Scientist: What surface does the binder cover on this sigma-70 family RNA polymerase sigma factor from a Saprospiraceae bacterium? These are the sequences.

Target: MKPEELEALDLLRQEFKLEFAADPDLNQIIEQLADQVAYYLEHKPDLLFSYFYRMDIDEQDVAHVLNFPQEEPVNILLAKMIFYRQVARAQTKLHYRQSPIEWDFQDDPYSS

Starting minibinder: MRLSRNYLPNMSPESQLRIFVQVGLRFGYRPEDFDRLGEAWDLEPEDVAELKRAYEAELARRAQ

The predicted pose of the binder on its target:
Amino acid sequence: MKPEELEALDLLRQEFKLEFAADPDLNQIIEQLADQVAYYLEHKPDLLFSYFYRMDIDEQDVAHVLNFPQEEPVNILLAKMIFYRQVARAQTKLHYRQSPIEWDFQDDPYSS
Amino acid sequence: MRLSRNYLPNMSPESQLRIFVQVGLRFGYRPEDFDRLGEAWDLEPEDVAELKRAYEAELARRAQ
Repeated sequence: MKPEELEALDLLRQEFKLEFAADPDLNQIIEQLADQVAYYLEHKPDLLFSYFYRMDIDEQDVAHVLNFPQEEPVNILLAKMIFYRQVARAQTKLHYRQSPIEWDFQDDPYSS
Repeated sequence: MRLSRNYLPNMSPESQLRIFVQVGLRFGYRPEDFDRLGEAWDLEPEDVAELKRAYEAELARRAQ
């Protein structure tokens, strides 16, 4: 798995209490996450939608999946949105660690 | 009650019904919006009627 995918998995294991055998593939990760998404949709929907907001997942994309039939089950599609959003966040974090000059240009030449 | 095999295929019909109700609550559905939802998800008329009853009961409960 790519570094950003490993980071996303680590965060999601903590947030969703995922349990894997050693060395899971992406399908296994998505399927377990999808089971957790279905659980939250049924029992704790406010927490799930709050999570979507904190992850900056577009509510209209979530609404589209929930309200209009797609080629895959709803919980699988939402799990993919969550996983790949975490991958994107991890990828941004790794990029900034590898590009310190962009960090230096952020704001204040006099504070360092 | 059967609901949709493409919505959440590994969940009981009762769980799917509860999730449809939660979707309606989140997106501000009126009970009649379940007619459009039922058409989109190929739900039987009996299932749509049960969805509406469950949704109206939940709205009434929350209005207290």

Colleague: It covers a helical patch, including target Leu41, Glu42, Phe49 and Leu66, and the loop around target Pro69. The structures and binding effects are all computed, with no binder made or measured. Each trial is compared with the reference, the best design so far.

Scientist: Does W41Y hurt predicted binding?

Colleague: No, it is essentially unchanged, so tryptophan stays. In the binder's second helix, Trp41 lies against target Asn67, Phe68, Pro69 and Val74. Tyrosine keeps Pro69 and hydrogen-bonds to the Phe68 backbone, perhaps offsetting its smaller ring.

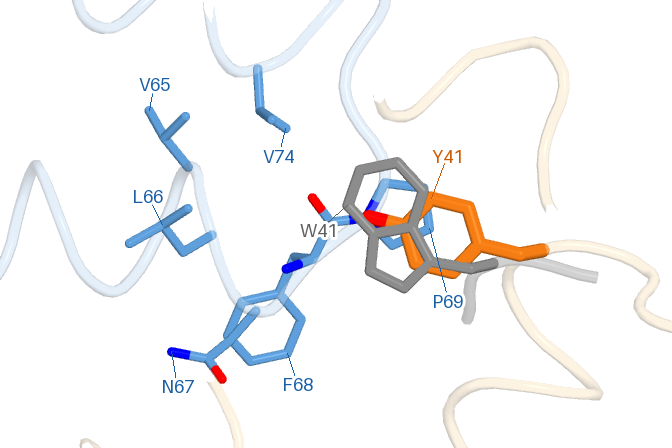
W41Y beside target Phe68, Pro69 and Val74, with the old side chain gray, the new one orange and target residues blue. Here and below, any dashes link polar atoms that lie close in one sampled model; a bond that most other predictions lack is treated as absent in the text.

Scientist: Rank L37I against the reference: which is predicted to bind more strongly?

Colleague: Neither; they look equivalent, and leucine stays. Either side chain at this second-helix position only grazes target Asn67.

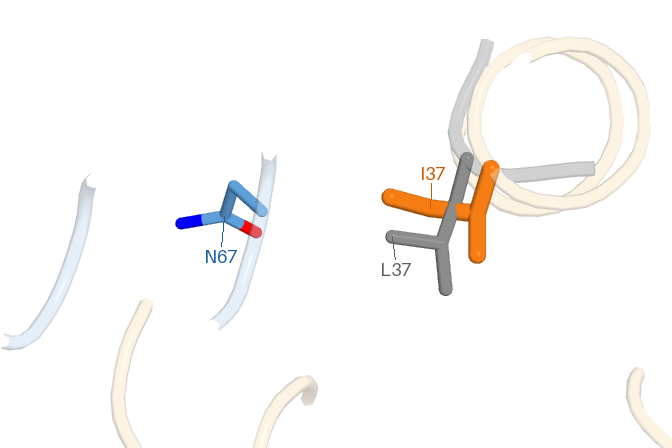
L37I near target Asn67.

Scientist: Does Y7E/S15K/Q22R/R26N weaken or strengthen binding?

Colleague: It weakens predicted binding greatly, leaving no reliable placement. In the reference, binder Tyr7 and Gln22 touch target Val74 and Pro45, Ser15 hydrogen-bonds to target Glu42, and Arg26 meets target Phe49 and Glu59. No single swap can be blamed.

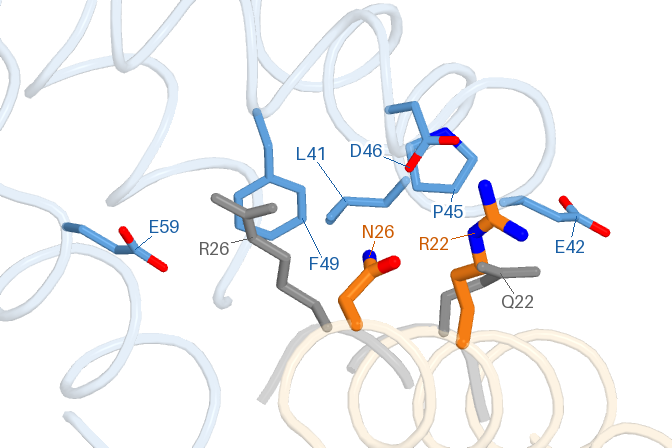
Q22R/R26N overlaid on the reference pose, near target Pro45, Phe49 and Glu59.

Scientist: Does I19G hurt?

Colleague: Yes, predicted binding falls sharply, and the pose is uncertain. Ile19, in the binder's first helix, rests against target Leu41 and Glu42. Glycine removes that hydrophobic side chain and may also loosen the helix.

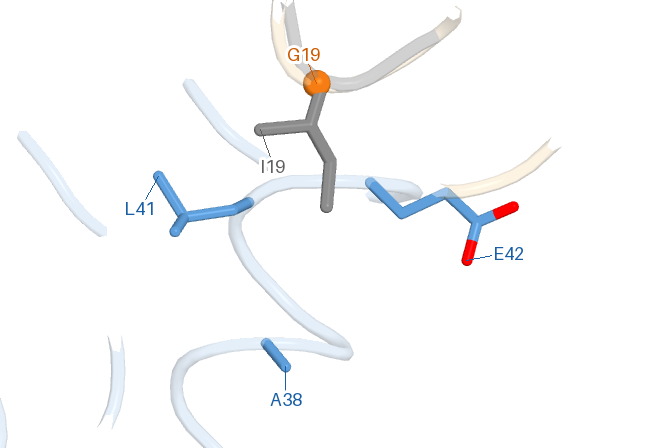
I19G overlaid on the reference pose, near target Leu41 and Glu42.

Scientist: Which ranks higher, A40R or the reference?

Colleague: The variant is predicted to bind more strongly and becomes the reference. Ala40, in the binder's second helix, touches only target Pro69. Arginine also lies along target Phe68 and hydrogen-bonds to the Asn67 backbone, so its reach and polar tip probably both help.

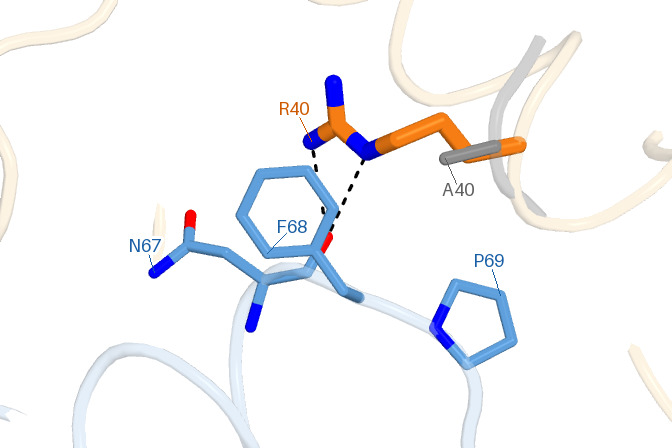
A40R beside target Asn67, Phe68 and Pro69.

Scientist: Is binding weaker or stronger with Y7R/M11R/R18E/Q22M?

Colleague: Far weaker in the prediction, with no dependable pose. The swaps replace binder side chains touching target Val74, Ala38, Glu42 and Pro45, respectively. R18E puts a negative charge where a salt bridge to Glu42 forms, a plausible but unisolated cause.

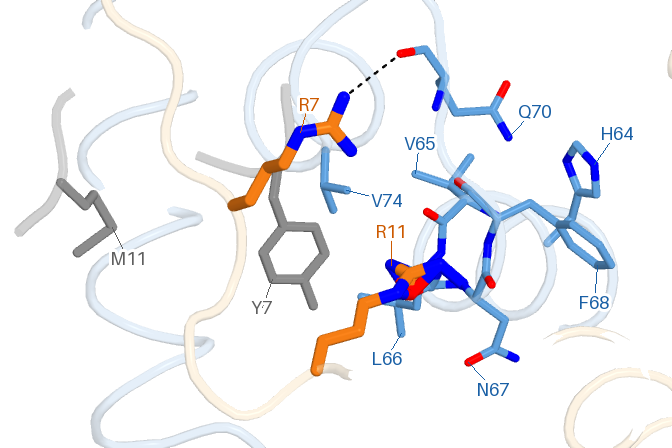
Y7R/M11R near target Leu66, Gln70 and Val74.

Scientist: Does Y7E/L8K/R26F/F27W harm binding?

Colleague: Yes, the predicted loss is large, and the binder has no clear placement. Charges replace its loop residues against target Val74 and Asn75, while its first helix changes shape against target Phe49, Ala63 and Leu66. Either region could be responsible.

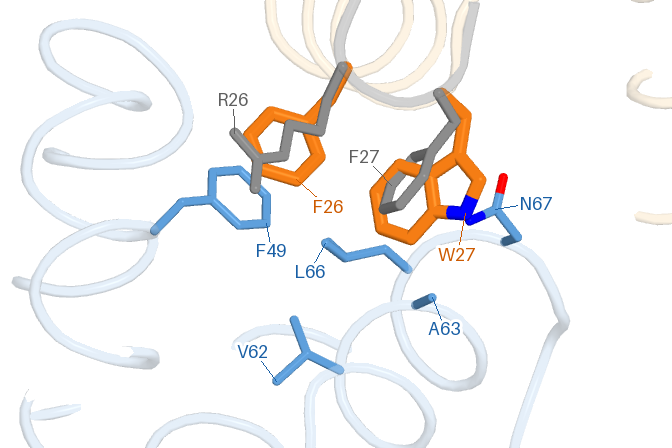
R26F/F27W overlaid on the reference pose, near target Phe49, Ala63 and Leu66.

Scientist: How does Q22P/V23I/R26P/Y29H rank against the reference?

Colleague: The reference is predicted to bind far more strongly, and the variant's pose is unresolved. The original residues meet target Pro45, Leu66, Phe49 and Asn67. Prolines interrupt backbone hydrogen bonding and may distort the binder's first helix.

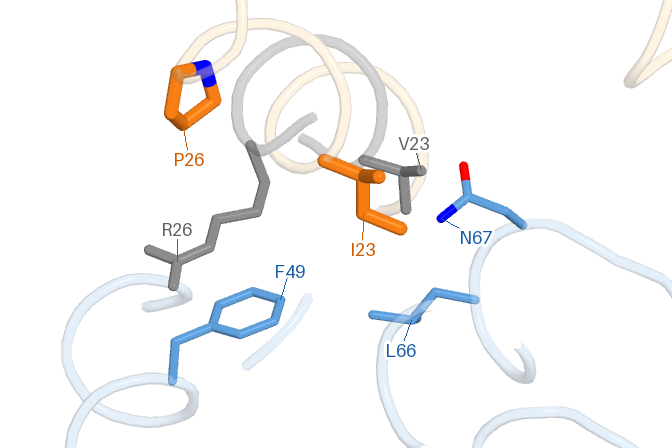
V23I/R26P overlaid on the reference pose, near target Phe49 and Leu66.

Scientist: Does Y7R/L8K/R18M/R26Q weaken or strengthen it?

Colleague: It weakens computed binding severely, with no trustworthy pose. Methionine cannot make binder Arg18's salt bridge to target Glu42, and the other swaps alter side chains against target Val74, Asn75 and Phe49. Their effects cannot be separated.

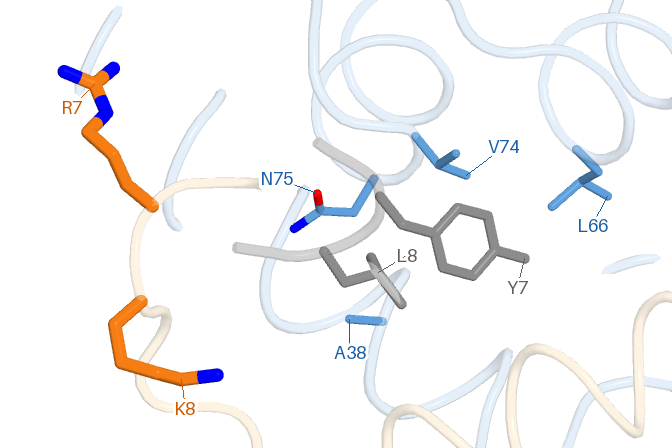
Y7R/L8K overlaid on the reference pose, near target Val74 and Asn75.

Scientist: Does S15H/V23T/R26M/F27I hurt?

Colleague: Yes, predicted binding is much worse, and the binder shifts. Its His15 bonds to the target's Glu42 backbone, Thr23 bonds to target Asn67, and Met26 retains target Phe49. But binder Ile27 loses target Leu66, and the early loop loses its hold through Tyr7 on target Val74 and Pro9 on target Pro73. New contacts need not make a better fit.

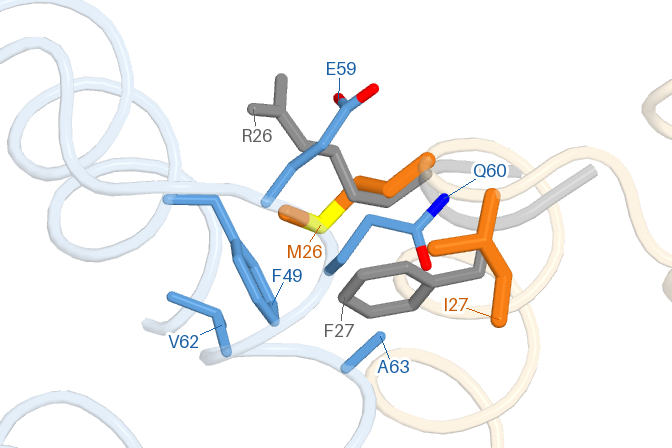
R26M/F27I near target Phe49, Glu59 and Ala63, with the old binder overlaid on the new pose.

Scientist: Which binds more strongly, R26W or the reference?

Colleague: The reference, by a wide predicted margin; the variant cannot be placed reliably. Binder Arg26 lies against target Phe49, with target Glu59 nearby. A rigid, uncharged ring may suit that spot less than a flexible, positive chain.

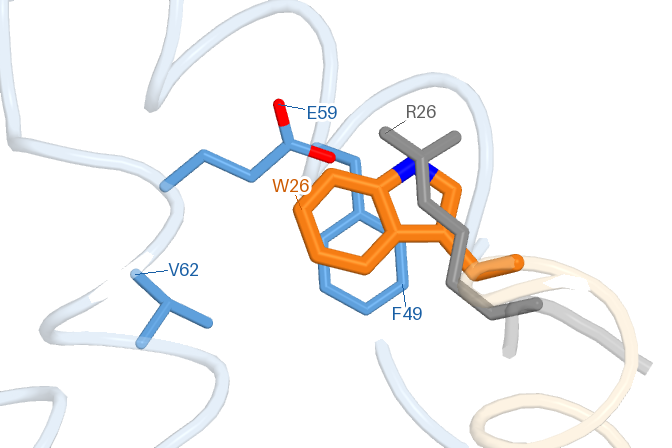
R26W near target Phe49, Glu59 and Val62.

Scientist: Does F27V weaken or strengthen binding?

Colleague: It weakens it greatly in the prediction. Phe27, in the binder's first helix, covers target Ala63, Leu66 and Asn67, whereas valine only brushes Glu59, Gln60 and Ala63. Binder Arg18 also loses its salt bridge, suggesting that the ring helps seat the whole helix.

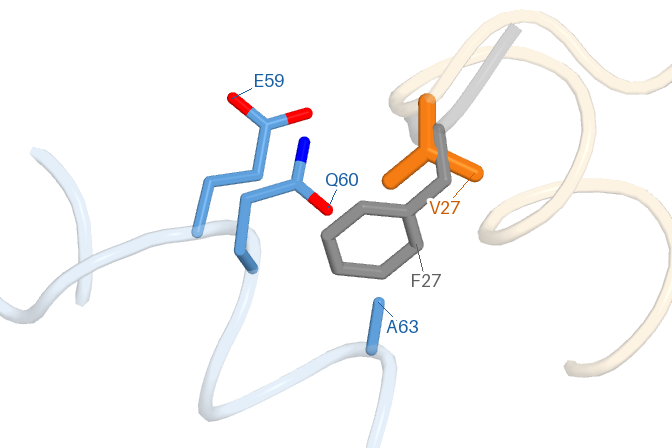
F27V near target Glu59, Gln60 and Ala63, with the old binder overlaid on the new pose.

Scientist: Does R26D hurt?

Colleague: Yes, predicted binding drops steeply, and no pose is convincing. Aspartate lacks arginine's reach toward target Phe49 and may repel target Glu59. Like tryptophan, it removes both flexible length and positive charge.

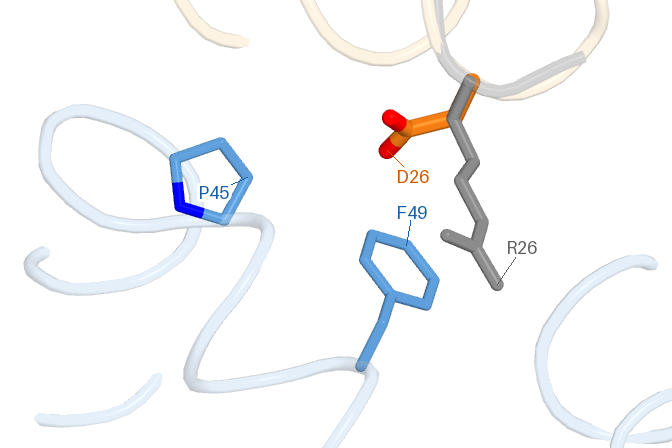
R26D overlaid on the reference pose, near target Pro45 and Phe49.

Scientist: Rank Y7Q/R18K/I19V/Y29W against the reference.

Colleague: The reference is far stronger in the prediction. Binder Gln7 keeps the backbone bond to target Val74 but loses the packing there. Binder Lys18 and Val19 both lose target Glu42, and binder Trp29 touches target Asn67 without tyrosine's hydrogen bond. These losses may add up.

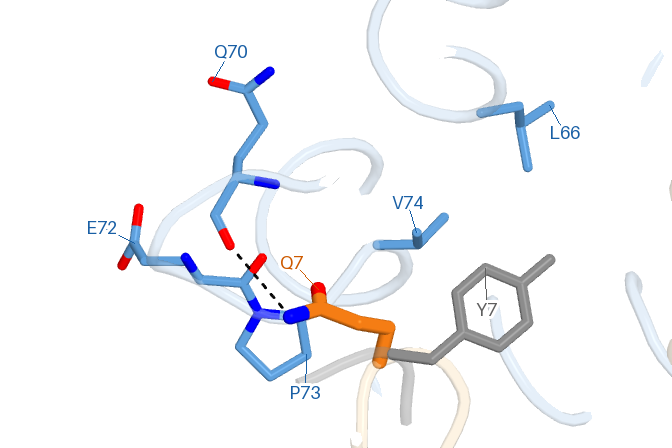
Y7Q beside target Gln70, Pro73 and Val74.

Scientist: Does Y7F/Q22N/E32A/W41Y weaken or strengthen binding?

Colleague: It strengthens predicted binding, and all these swaps enter the reference. Binder Phe7 preserves the contacts with target Val74. Binder Asn22 keeps target Pro45 and adds hydrogen bonds to the Leu41 and Glu42 backbone. Binder Tyr41 gives up target Val74 but bonds to the Leu66 backbone, while position 32 has no steady contact before or after. The new bonds may help, but no swap earns sole credit, and W41Y alone looks neutral in the starting design.

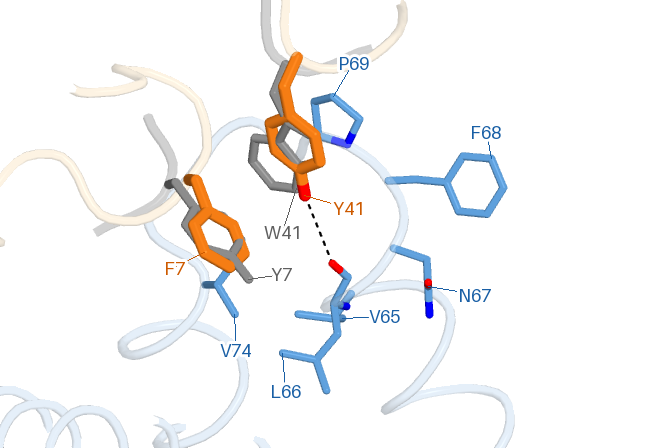
Y7F/W41Y beside target Leu66, Pro69 and Val74.

Scientist: Does S15Y/F27I/R40V/Y41I hurt?

Colleague: Yes, heavily in the prediction, and the placement is uncertain. Valine and isoleucine cannot reproduce the side-chain bonds from binder Arg40 and Tyr41 to the target backbone. The binder also loses its ring against target Leu66 and gains bulk beside target Glu42, so the cause is unclear.

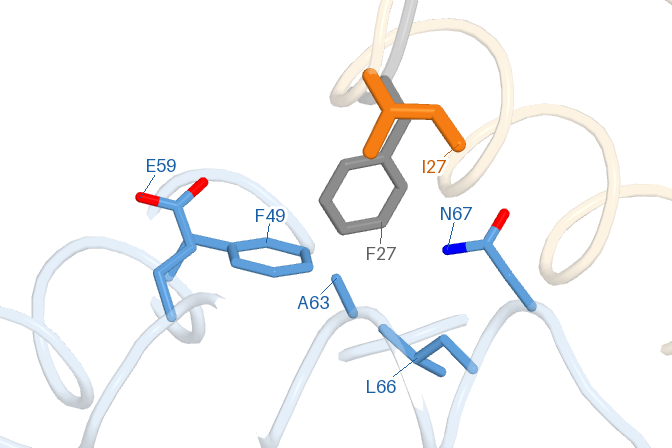
F27I overlaid on the reference pose, near target Phe49, Ala63 and Leu66.

Scientist: Which ranks higher, V23R or the reference?

Colleague: The reference is predicted to bind much more strongly, and the variant finds no settled pose. Val23, in the binder's first helix, sits against target Leu66. A long, charged side chain probably fits that hydrophobic contact poorly.

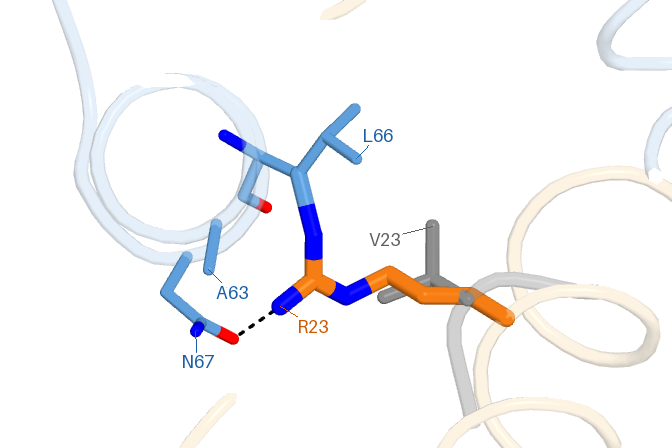
V23R near target Ala63, Leu66 and Asn67.

Scientist: Is binding weaker or stronger with L8F?

Colleague: Weaker, by the prediction. The binder's loop residue Leu8 touches target Asn75, and phenylalanine adds Ala38, Leu41 and Val74. Yet binder Phe27 loses target Leu66, and binder Tyr41 loses target Phe68. The larger ring may nudge the rest out of place.

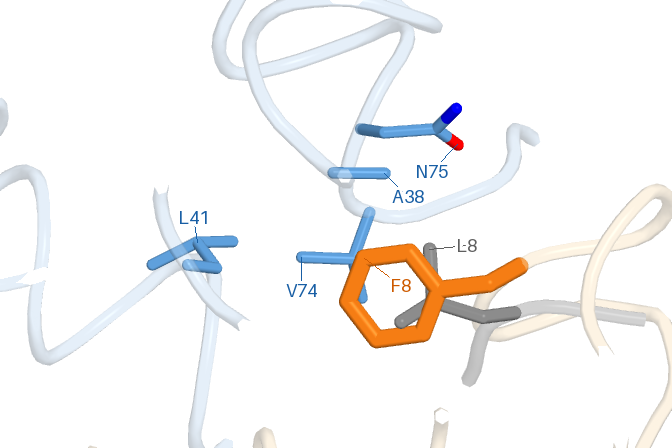
L8F beside target Ala38, Leu41, Val74 and Asn75.

Scientist: Does F7M/I19R/F27P/Y41A hurt?

Colleague: Yes, predicted binding is far poorer, without a credible pose. The binder loses rings against target Val74, Leu66 and Pro69, and gains a charge beside target Leu41. Any of these could contribute.

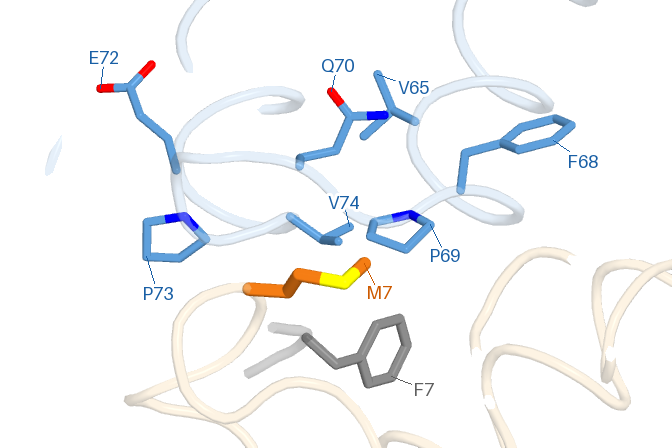
F7M near target Phe68, Pro73 and Val74.

Scientist: Which design is best overall?

Colleague: The one carrying Y7F/Q22N/E32A/A40R/W41Y. It is predicted to bind far better than the start, with a confidently modelled interface.

Final sequence: MRLSRNFLPNMSPESQLRIFVNVGLRFGYRPADFDRLGERYDLEPEDVAELKRAYEAELARRAQ

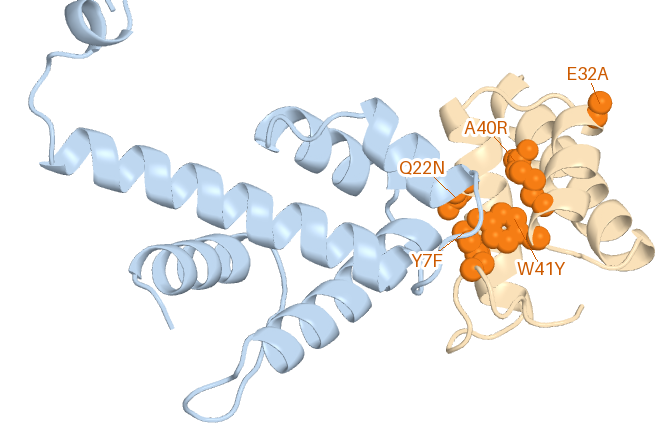
The final complex, with the target pale blue, the binder pale orange and side chains that differ from the start as orange spheres.

Scientist: So what does this target want from a binder?

Colleague: The predictions favor hydrophobic side chains along the binder's first helix: Ile19 against target Leu41, compact Val23 against target Leu66, and aromatic Phe27 across target Phe49, Ala63 and Leu66. Binder Arg18 and Arg26 pair with target Glu42 and Glu59, and Arg40 reaches the target's Asn67 backbone. The best design also has hydrogen bonds from binder Ser15, Asn22, Tyr29 and Tyr41, and a ring at binder position 7 against target Val74, though their separate contributions are uncertain.

The predictions argue against shrinking binder Ile19 or Phe27, putting arginine at 23, replacing Arg26 with tryptophan or aspartate, or enlarging Leu8 to phenylalanine. They favor added contacts that leave the rest of the interface seated.